The target is a putative quinol monooxygenase from Acuticoccus, or possibly one domain of it. The site is a stretch of charge-rich helical surface, together with neighboring strands and loops.

Target sequence: MPKVAILPIFELRPGCRPDFVARVKRQRDDTLREEPGCLRFDVLEPDIASDRVVLYEVYETQDDLDRHRETAHYASFREDTDPLVQSVDRSVFTVLD

The binder is a nanobody of 124 residues, numbered sequentially along the chain rather than by an antibody scheme.

Starting sequence: QVQLVESGGGLVQAGGSLRLSCAASRRSISLYLMAWFRQAPGKEREFVAKINSDGGSTTYGDSVKGRFTISRDKGKNTVYLQMDSLKPEDTAVYYCAAIPFNTTSTSAFRFDYWGQGTQVTVSS

Predicted complex (target, then binder):
């Protein structure tokens, strides 16, 4: 089964970037620690000043990504960060050989 | 990922009833908080009803409370919206939505998975 990737692009509410970055780094650590199916989780910031944060995540299978979103730590992350987010662009990609 | 398909929309006279269905696939709805939202032309999506994944606790928007009932059938992996005493202001596209955790929020932003919508038109 092909690996899957997501590249969430968060547009944050003004002034919320430091709090969001701190929280998403804990989510990254929880995900990498608890989920063998998470192969990569990077927290990216733009080269220029902005209220944008991008994640680059790779999972072994679609089922691993589905299970990631069903974890308690993901639910906690969403509870803490949804108020900080103005919008998010989410798409799922298949990693090509 | 969970996929959601709504059905049961249509044209109905004021005072009438409709039952909407949301068939889910690829994941069990027993793990998901399920909700209905609606969107009238030129308006933002409005919360209608939600049903929690665990005990099945339900919450309703003020404008539909007492007239609409959300329910589910885990065996059919389907969520329903029974709409009674329909009014012209209930005219909208109705969307099924889901997230894999419970929340007290009724904001559409909170929900990750959406169906394509089904049109409900209530004539006077």
């Amino acid at each position: 089964m092909p690996k899957v990737a997501i590249l969430p692009i968060f547009e944050l509410r003004p002034g919320c970037r430091p709090d969001f970055v701190a929280r998403v780094k804990r989510q990254r650590d929880d995900t990498l620690r608890e989920e063998p199916g998470c192969l990569r989780f990077d927290v990216l910031e733009p080269d220029i000043a902005s209220d944008r944060v991008v994640l680059y995540e790779v999972y072994e299978t679609q089922d691993d990504l589905d299970r990631h979103r069903e974890t308690a730590h993901y639910a906690s992350f969403r509870e803490d960060t949804d108020p900080l987010v103005q919008s998010v662009d989410r798409s799922v990609f298949t990693v090509l050989d | 990922q969970v996929q959601l398909v709504e059905s049961g929309g249509g044209l109905v006279q004021a005072g009438g009833s409709l039952r909407l269905s949301c068939a889910a696939s690829r994941r069990s709805i027993s793990l998901y908080l399920m909700a209905w939202f609606r969107q009238a032309p030129g308006k933002e999506r409005e919360f209608v009803a939600k049903i929690n994944s665990d005990g099945g606790s339900t919450t309703y928007g003020d404008s539909v409370k007492g007239r609409f009932t959300i329910s589910r059938d885990k065996g059919k992996n389907t969520v329903y919206l029974q709409m009674d005493s329909l009014k012209p202001e209930d005219t909208a596209v109705y969307y099924c939505a889901a997230i894999p955790f419970n929340t007290t929020s009724t904001s559409a932003f909170r929900f990750d998975y959406w169906g394509q919508g089904t049109q409900v038109t209530v004539s006077s």

Nothing here comes from a binding measurement; every structure and outcome is computed. At the start, the binder's CDR1 loop faces target Asp63, Asp66 and Glu70, while its CDR3 loop reaches from target Arg69 to Arg90. Each trial makes substitutions in the parent sequence, meaning the best binder so far, and is compared with it.

## Trial 1: position 31

Binder Leu31, in CDR1, only grazes target Glu70. Is the target predicted to be bound less tightly after p.Leu31Arg? No, about equally tightly, so the parent sequence stays. Arginine also just brushes Glu70 and forms no salt bridge, which suggests that an opposite charge nearby is not enough.

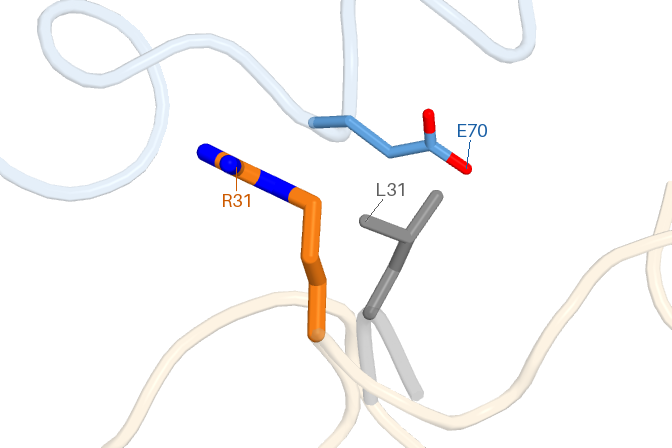
The p.Leu31Arg substitution near target Glu70, with the old side chain gray, the new one orange and the target's residues blue. Only one of the repeated predictions is pictured each time, with dashes for its possible hydrogen bonds; the discussion ignores those that don't recur across predictions.

## Trial 2: position 101

Binder Phe101, in CDR3, rests against target Tyr74, Ala75 and Arg78. Would swapping the parent sequence for the p.Phe101Leu variant improve our predicted hit? No, it is a large setback, and the binder cannot be placed reliably. Leucine is hydrophobic too, but probably cannot replace a broad, flat ring on this helical surface.

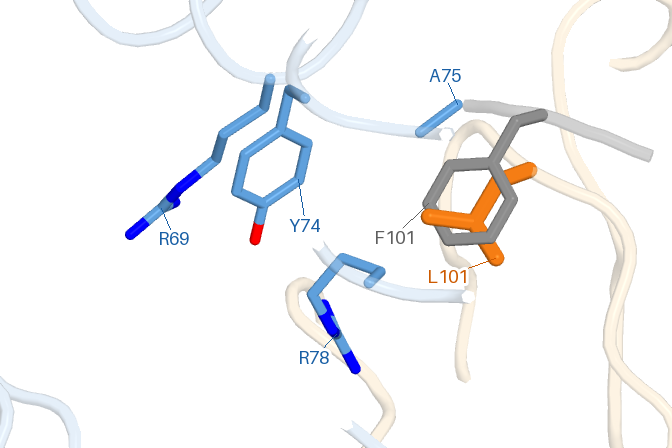
The p.Phe101Leu substitution with target Arg69, Tyr74, Ala75 and Arg78.

## Trial 3: positions 32, 109 and 113

Binder Tyr32 hydrogen-bonds to and leans on target Glu70. In CDR3, Phe109 lies against target Asp82, Val85 and Val88, and Tyr113 hydrogen-bonds to target Arg69. Any predicted binding penalty from p.Tyr32Phe, p.Phe109Gly and p.Tyr113Asp together? Yes, a heavy one, with no trustworthy pose. Both tyrosine hydroxyls and the ring at 109 vanish at once, so the blame cannot be divided.

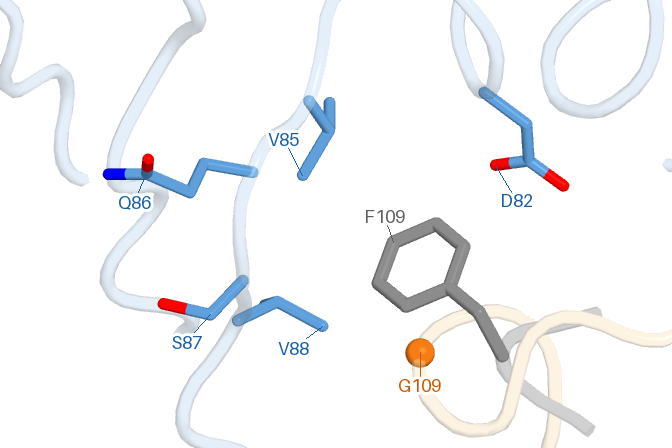
The p.Phe109Gly substitution with target Asp82 and Val85 through Val88.

## Trial 4: position 109

Does p.Phe109Gly alone, which removes the binder ring lying on target Asp82, Val85 and Val88, improve or worsen predicted binding? It worsens it. Glycine makes only a glancing contact with target Arg78, and the lost packing probably explains the cost. The decline is smaller than in trial 3, implying that at least one tyrosine substitution added harm there.

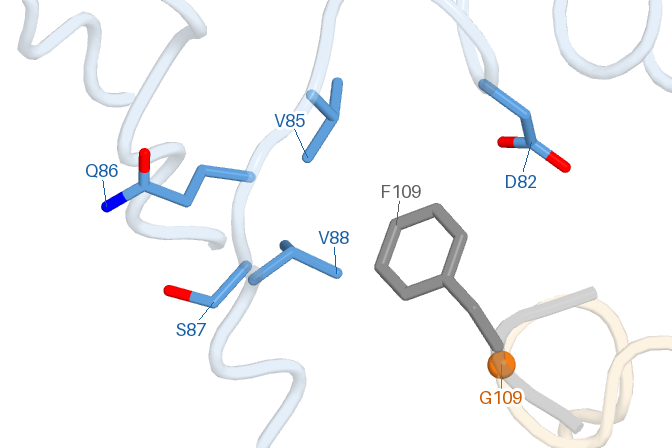
The lone p.Phe109Gly substitution with target Asp82 and Val85 through Val88.

## Trial 5: position 109

Is the target expected to be bound less tightly after p.Phe109Ser puts a small polar group in place of that same ring? Yes, far less tightly, and the binding mode becomes uncertain. Serine presumably gives up the packing without gaining a useful polar partner, though the contacts do not explain why it fares worse than glycine.

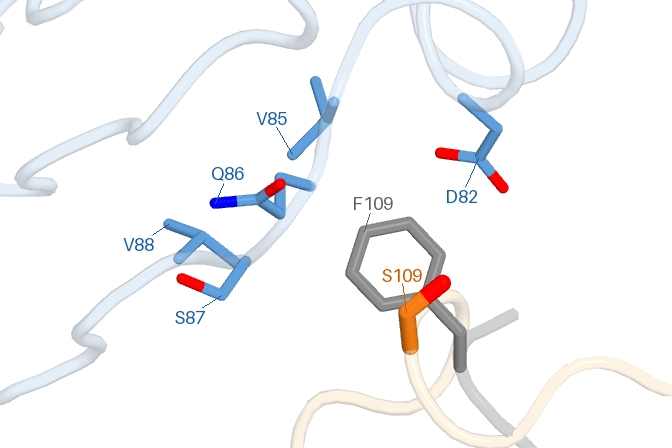
The p.Phe109Ser substitution with target Asp82 and Val85 through Val88.

## Trial 6: position 113

Binder Tyr113 shares a hydrogen bond with target Arg69. Would adopting p.Tyr113Lys improve our predicted hit? No, it is a setback, and no dependable pose emerges. Lysine likely forfeits that bond while bringing a positive charge toward an arginine.

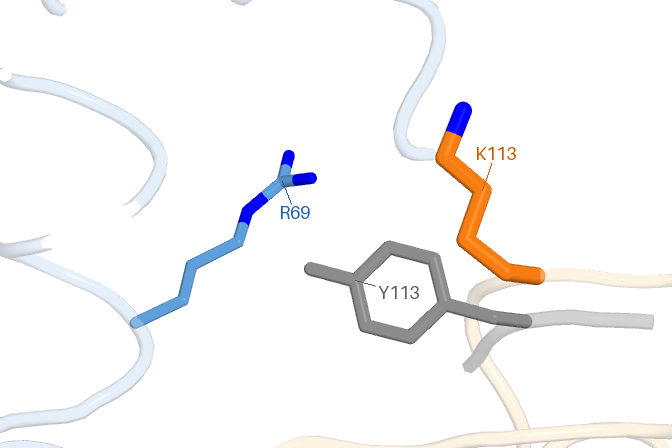
The p.Tyr113Lys substitution with target Arg69.

## Trial 7: position 112

Binder Asp112, in CDR3, forms salt bridges with target Arg78 and Arg90. Any computed penalty from p.Asp112Gln? Yes, a large one, leaving the binder's placement in doubt. Glutamine can hydrogen-bond but is neutral, which suggests that these arginines need a negative charge between them.

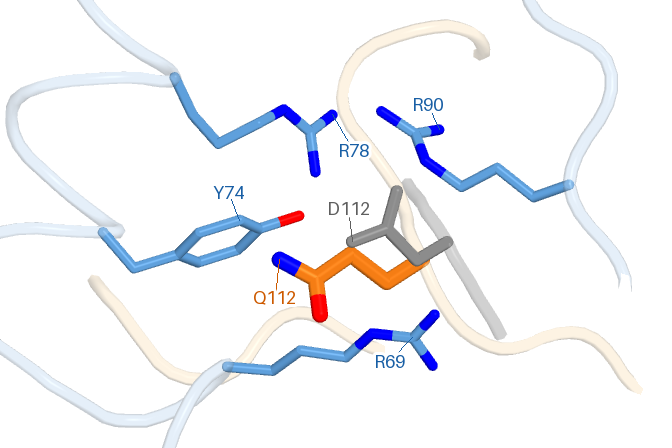
The p.Asp112Gln substitution with target Arg69, Tyr74, Arg78 and Arg90.

## Trial 8: position 101

Can you tell whether p.Phe101Gly, which removes the binder side chain from target Tyr74, Ala75 and Arg78, improves or worsens predicted binding? It worsens it greatly, and no convincing complex forms. Glycine offers no packing and may loosen the loop. Together with the leucine result, this points to the ring as an anchor.

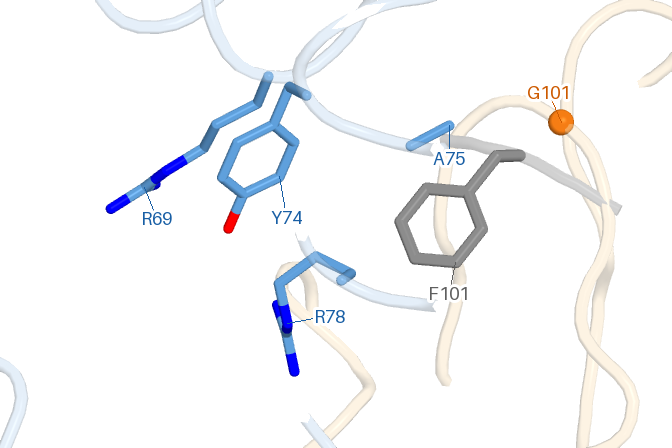
The p.Phe101Gly substitution with target Arg69, Tyr74, Ala75 and Arg78.

## Trial 9: positions 27, 32 and 112

Binder Arg27, in CDR1, pairs with target Asp63 and Glu70 and rests on Asp66. Binder Tyr32 bonds to target Glu70, and binder Asp112 bridges target Arg78 and Arg90. Is predicted binding weaker after p.Arg27Lys, p.Tyr32Phe and p.Asp112Phe? Yes, much weaker, with no reliable pose. Losing the charge at 112 could suffice, as trial 7 suggests, so the milder CDR1 substitutions cannot be judged.

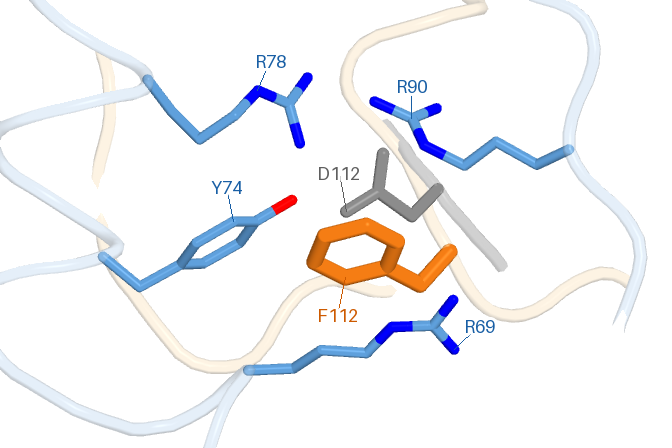
The p.Asp112Phe substitution with target Arg69, Tyr74, Arg78 and Arg90.

## Trial 10: positions 100, 110 and 112

In CDR3, Pro100 sits against target Arg69 and Glu70. Binder Arg110 forms a salt bridge with target Asp82 and backbone hydrogen bonds with Arg78, while binder Asp112 pairs with target Arg78 and Arg90. Would p.Pro100Tyr, p.Arg110Asn and p.Asp112Tyr give a better predicted hit? No, a severe setback, with the pose unresolved. Removing CDR3's complementary charges is a plausible cause, and losing a rigid proline may contribute.

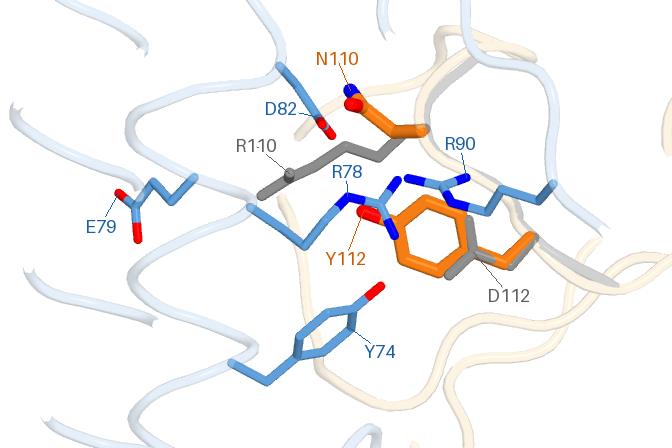
The p.Arg110Asn and p.Asp112Tyr substitutions, laid onto the parent's pose, with target Tyr74, Arg78, Glu79, Asp82 and Arg90.

## Trial 11: position 109

Binder Phe109 still covers target Asp82, Val85 and Val88. Any predicted penalty from p.Phe109Leu? None; it is a bonus, and this variant becomes the parent sequence. Leucine only skims target Gln86, so the contacts do not explain the gain. The ring's packing is evidently dispensable, and the glycine and serine results may instead reflect how this residue shapes the loop.

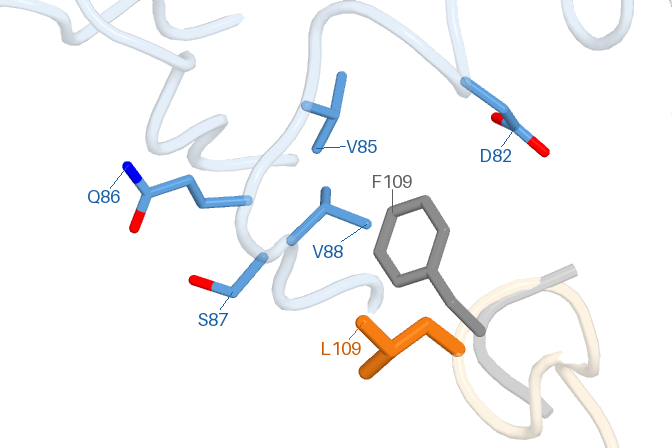
The p.Phe109Leu substitution with target Asp82 and Val85 through Val88.

## Trial 12: positions 27, 101 and 113

Binder Arg27 now pairs with target Asp63, Asp66 and Glu70. Binder Phe101 lies on target Tyr74, Ala75 and Arg78, and binder Tyr113 bonds to target Arg69. Do p.Arg27Thr, p.Phe101Arg and p.Tyr113Phe improve or worsen modelled binding? They worsen it sharply, leaving no credible pose. Replacing Phe101 with a positive residue near target Arg78 may be enough, although a charge and a hydroxyl are lost as well.

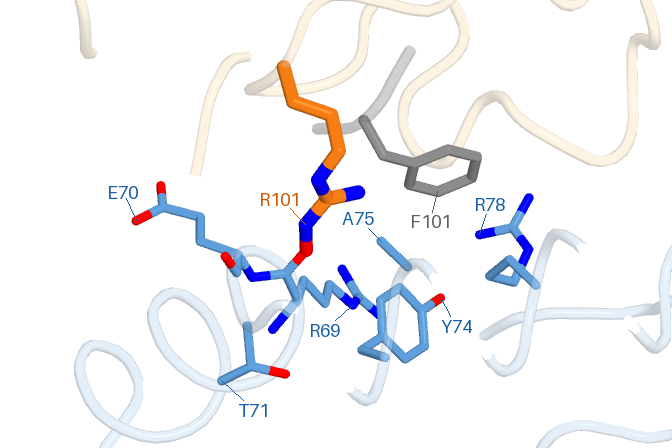
The p.Phe101Arg substitution with target Arg69, Glu70, Thr71, Tyr74, Ala75 and Arg78.

## Trial 13: positions 31, 100 and 110

Binder Leu31 grazes target Glu70, binder Pro100 rests on target Arg69 and Glu70, and binder Arg110 engages target Arg78 and Asp82. Is the target predicted to be held less tightly after p.Leu31His, p.Pro100Asn and p.Arg110His? Yes, far less tightly, and the placement is uncertain. Histidine, shorter and mostly neutral, probably cannot sustain the Asp82 salt bridge, but its effect is not isolated.

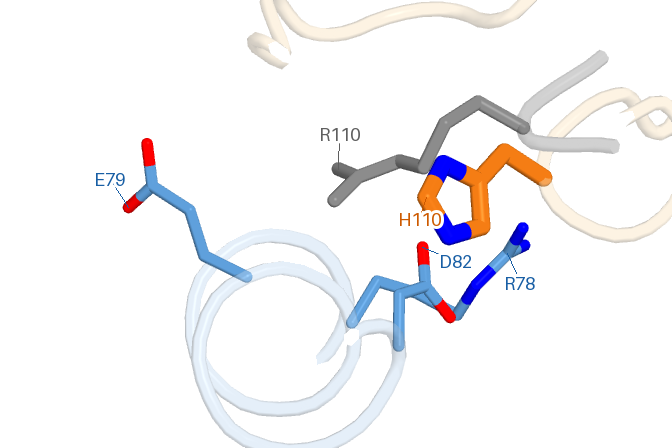
The p.Arg110His substitution with target Arg78, Glu79 and Asp82.

## Trial 14: positions 105, 109 and 112

In CDR3, Ser105 has no lasting target contact, Leu109 skims target Gln86, and Asp112 bridges target Arg78 and Arg90. Would switching to p.Ser105Phe, p.Leu109Asp and p.Asp112Glu improve our predicted hit? Yes, a large improvement, and all three enter the parent sequence.

The pose shifts. Binder Phe105 settles on target Asp82 and Pro83. Binder Asp109 lies against target Val88 and hydrogen-bonds to its backbone, while its own backbone bonds to target Arg90. Binder Glu112 keeps the earlier salt bridges, adds one to target Arg69 and hydrogen-bonds to target Tyr74, packing against both and against Arg90.

Elsewhere, binder Gln1 meets target Gln62, and binder Arg27 leaves target Asp66. Binder Arg110 gains a bond to the target's Val85 backbone, stops packing on Asp82 and nears the like-charged Arg13. Glutamate's longer reach, the added ring and the bonds to the target's strand could all help, but none can be credited alone.

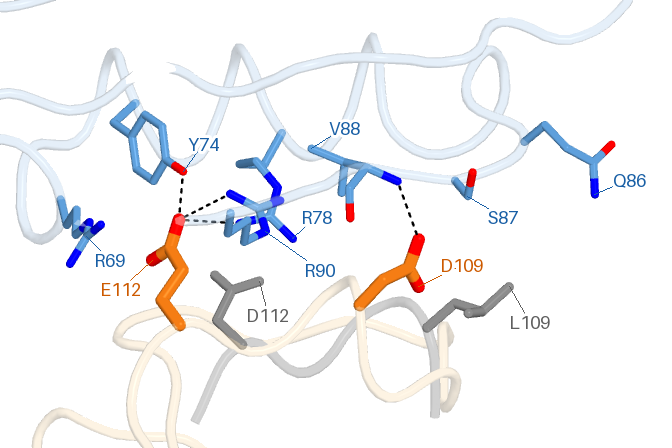
The p.Asp112Glu and p.Leu109Asp substitutions with target Arg69, Tyr74, Arg78, Gln86 through Val88, and Arg90.

## Trial 15: positions 27, 100 and 113

Binder Arg27 pairs with target Asp63 and Glu70, binder Pro100 sits on target Arg69 and Glu70, and binder Tyr113 now bonds to target Asp66 and Arg69. Any expected penalty from p.Arg27Pro, p.Pro100Ser and p.Tyr113Arg? Yes, a steep one, without a dependable pose. Proline cannot form salt bridges, serine may relax the loop, and arginine may repel target Arg69; their shares are unknown.

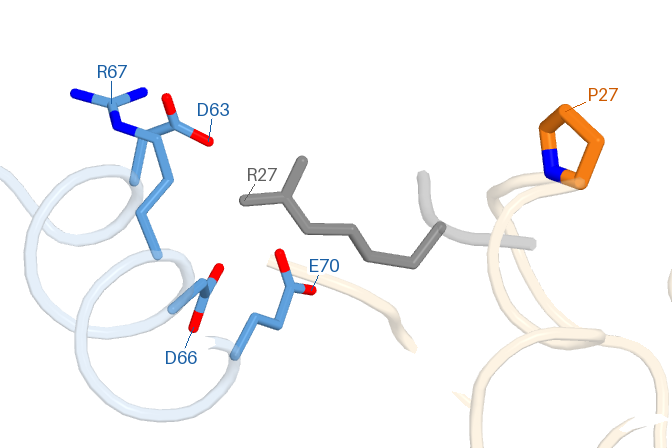
The p.Arg27Pro substitution, laid onto the parent's pose, with target Asp63, Asp66, Arg67 and Glu70.

## Trial 16: position 31

Binder Leu31 no longer touches the target consistently. Does p.Leu31Lys improve or worsen predicted binding? It improves it, and joins the parent sequence. Lysine makes no lasting contact either, but binder Arg27 returns to target Asp66 and binder Asp109 gains packing on target Ser87. The benefit is presumably indirect. Charge alone is a doubtful explanation, since arginine here made no difference in an earlier parent.

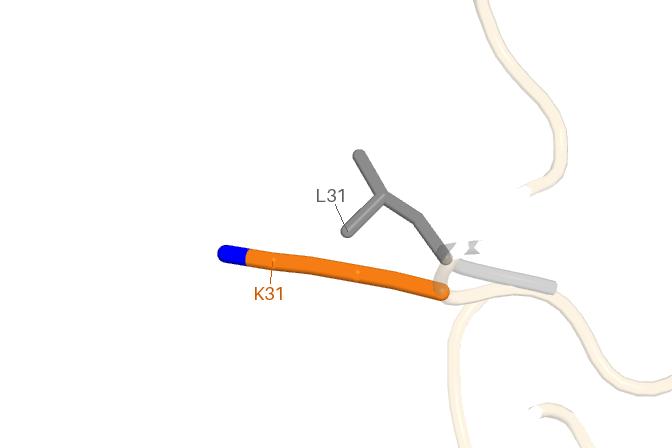
The p.Leu31Lys substitution, with no target residue near enough to be drawn.

## Trial 17: positions 101, 103 and 109

Binder Phe101 rests on target Tyr74, Ala75 and Arg78, and nearby Thr103 brushes target Asp82. Binder Asp109 engages target Ser87, Val88 and Arg90. Is modelled binding weaker after p.Phe101Leu, p.Thr103Ser and p.Asp109Tyr? Yes, much weaker, with no reliable placement. Leucine at 101 was very costly alone, so this says little about the other two substitutions.

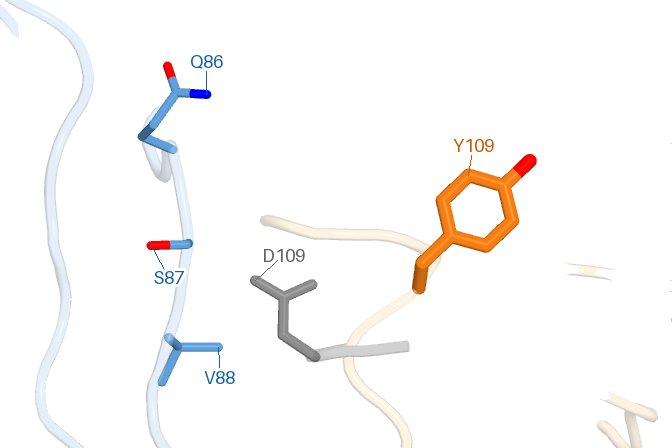
The p.Asp109Tyr substitution, laid onto the parent's pose, with target Gln86, Ser87 and Val88.

## Trial 18: positions 27, 109 and 111

Binder Arg27 pairs with target Asp63 and Glu70, binder Asp109 bonds to target Val88 and Arg90, and Phe111, in CDR3, grazes target Arg90. Would taking p.Arg27Val, p.Asp109Gly and p.Phe111Gln improve our predicted hit? No, it is a major setback, and the pose is in doubt. Polar contacts probably disappear on both sides of the site, and Phe111 may also help support the loop.

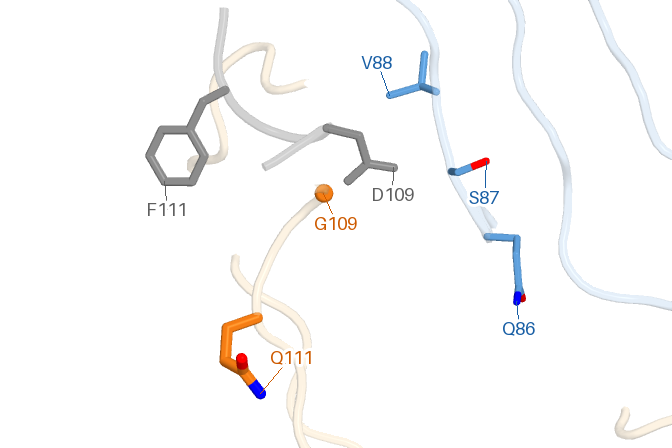
The p.Asp109Gly and p.Phe111Gln substitutions with target Gln86, Ser87 and Val88.

## The best design and what the target wants

The best design comes from trial 16 and differs from the start by p.Leu31Lys, p.Ser105Phe, p.Phe109Asp and p.Asp112Glu. It is predicted to bind far better than the starting nanobody, with a confidently modelled interface.

Final sequence: QVQLVESGGGLVQAGGSLRLSCAASRRSISKYLMAWFRQAPGKEREFVAKINSDGGSTTYGDSVKGRFTISRDKGKNTVYLQMDSLKPEDTAVYYCAAIPFNTTFTSADRFEYWGQGTQVTVSS

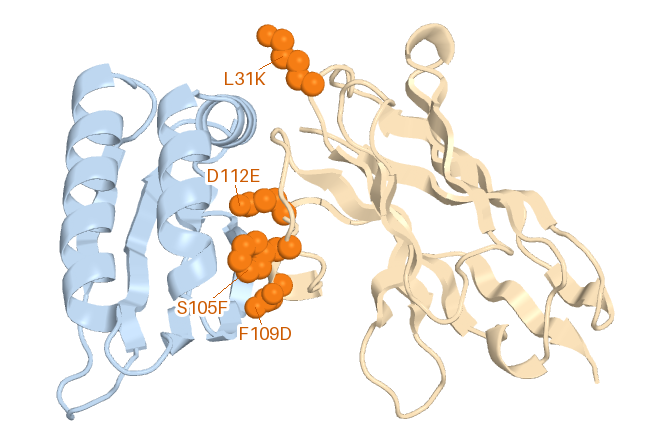
The whole final complex, with the target pale blue, the binder pale orange and the side chains that differ from the start as orange spheres.

The predictions most clearly favor phenylalanine at binder position 101, against target Tyr74, Ala75 and Arg78, and an acid at 112 among the target's arginines. Glutamate there reaches Arg69, Arg78 and Arg90. It is favored as a set with binder Phe105, on target Asp82 and Pro83, and binder Asp109, along the target strand at Ser87 and Val88.

They also favor keeping binder Tyr113 for hydrogen bonds to target Asp66 and Arg69. Binder Arg27 and Tyr32 complement the acidic helix face, Pro100 fits against target Arg69 and Glu70, and Arg110 pairs with target Asp82, although these four were only changed in combinations. Lysine is preferred at 31 despite making no steady contact.

On these predictions, avoid leucine or glycine at 101, a neutral residue at 112, glycine or serine at 109, and lysine at 113.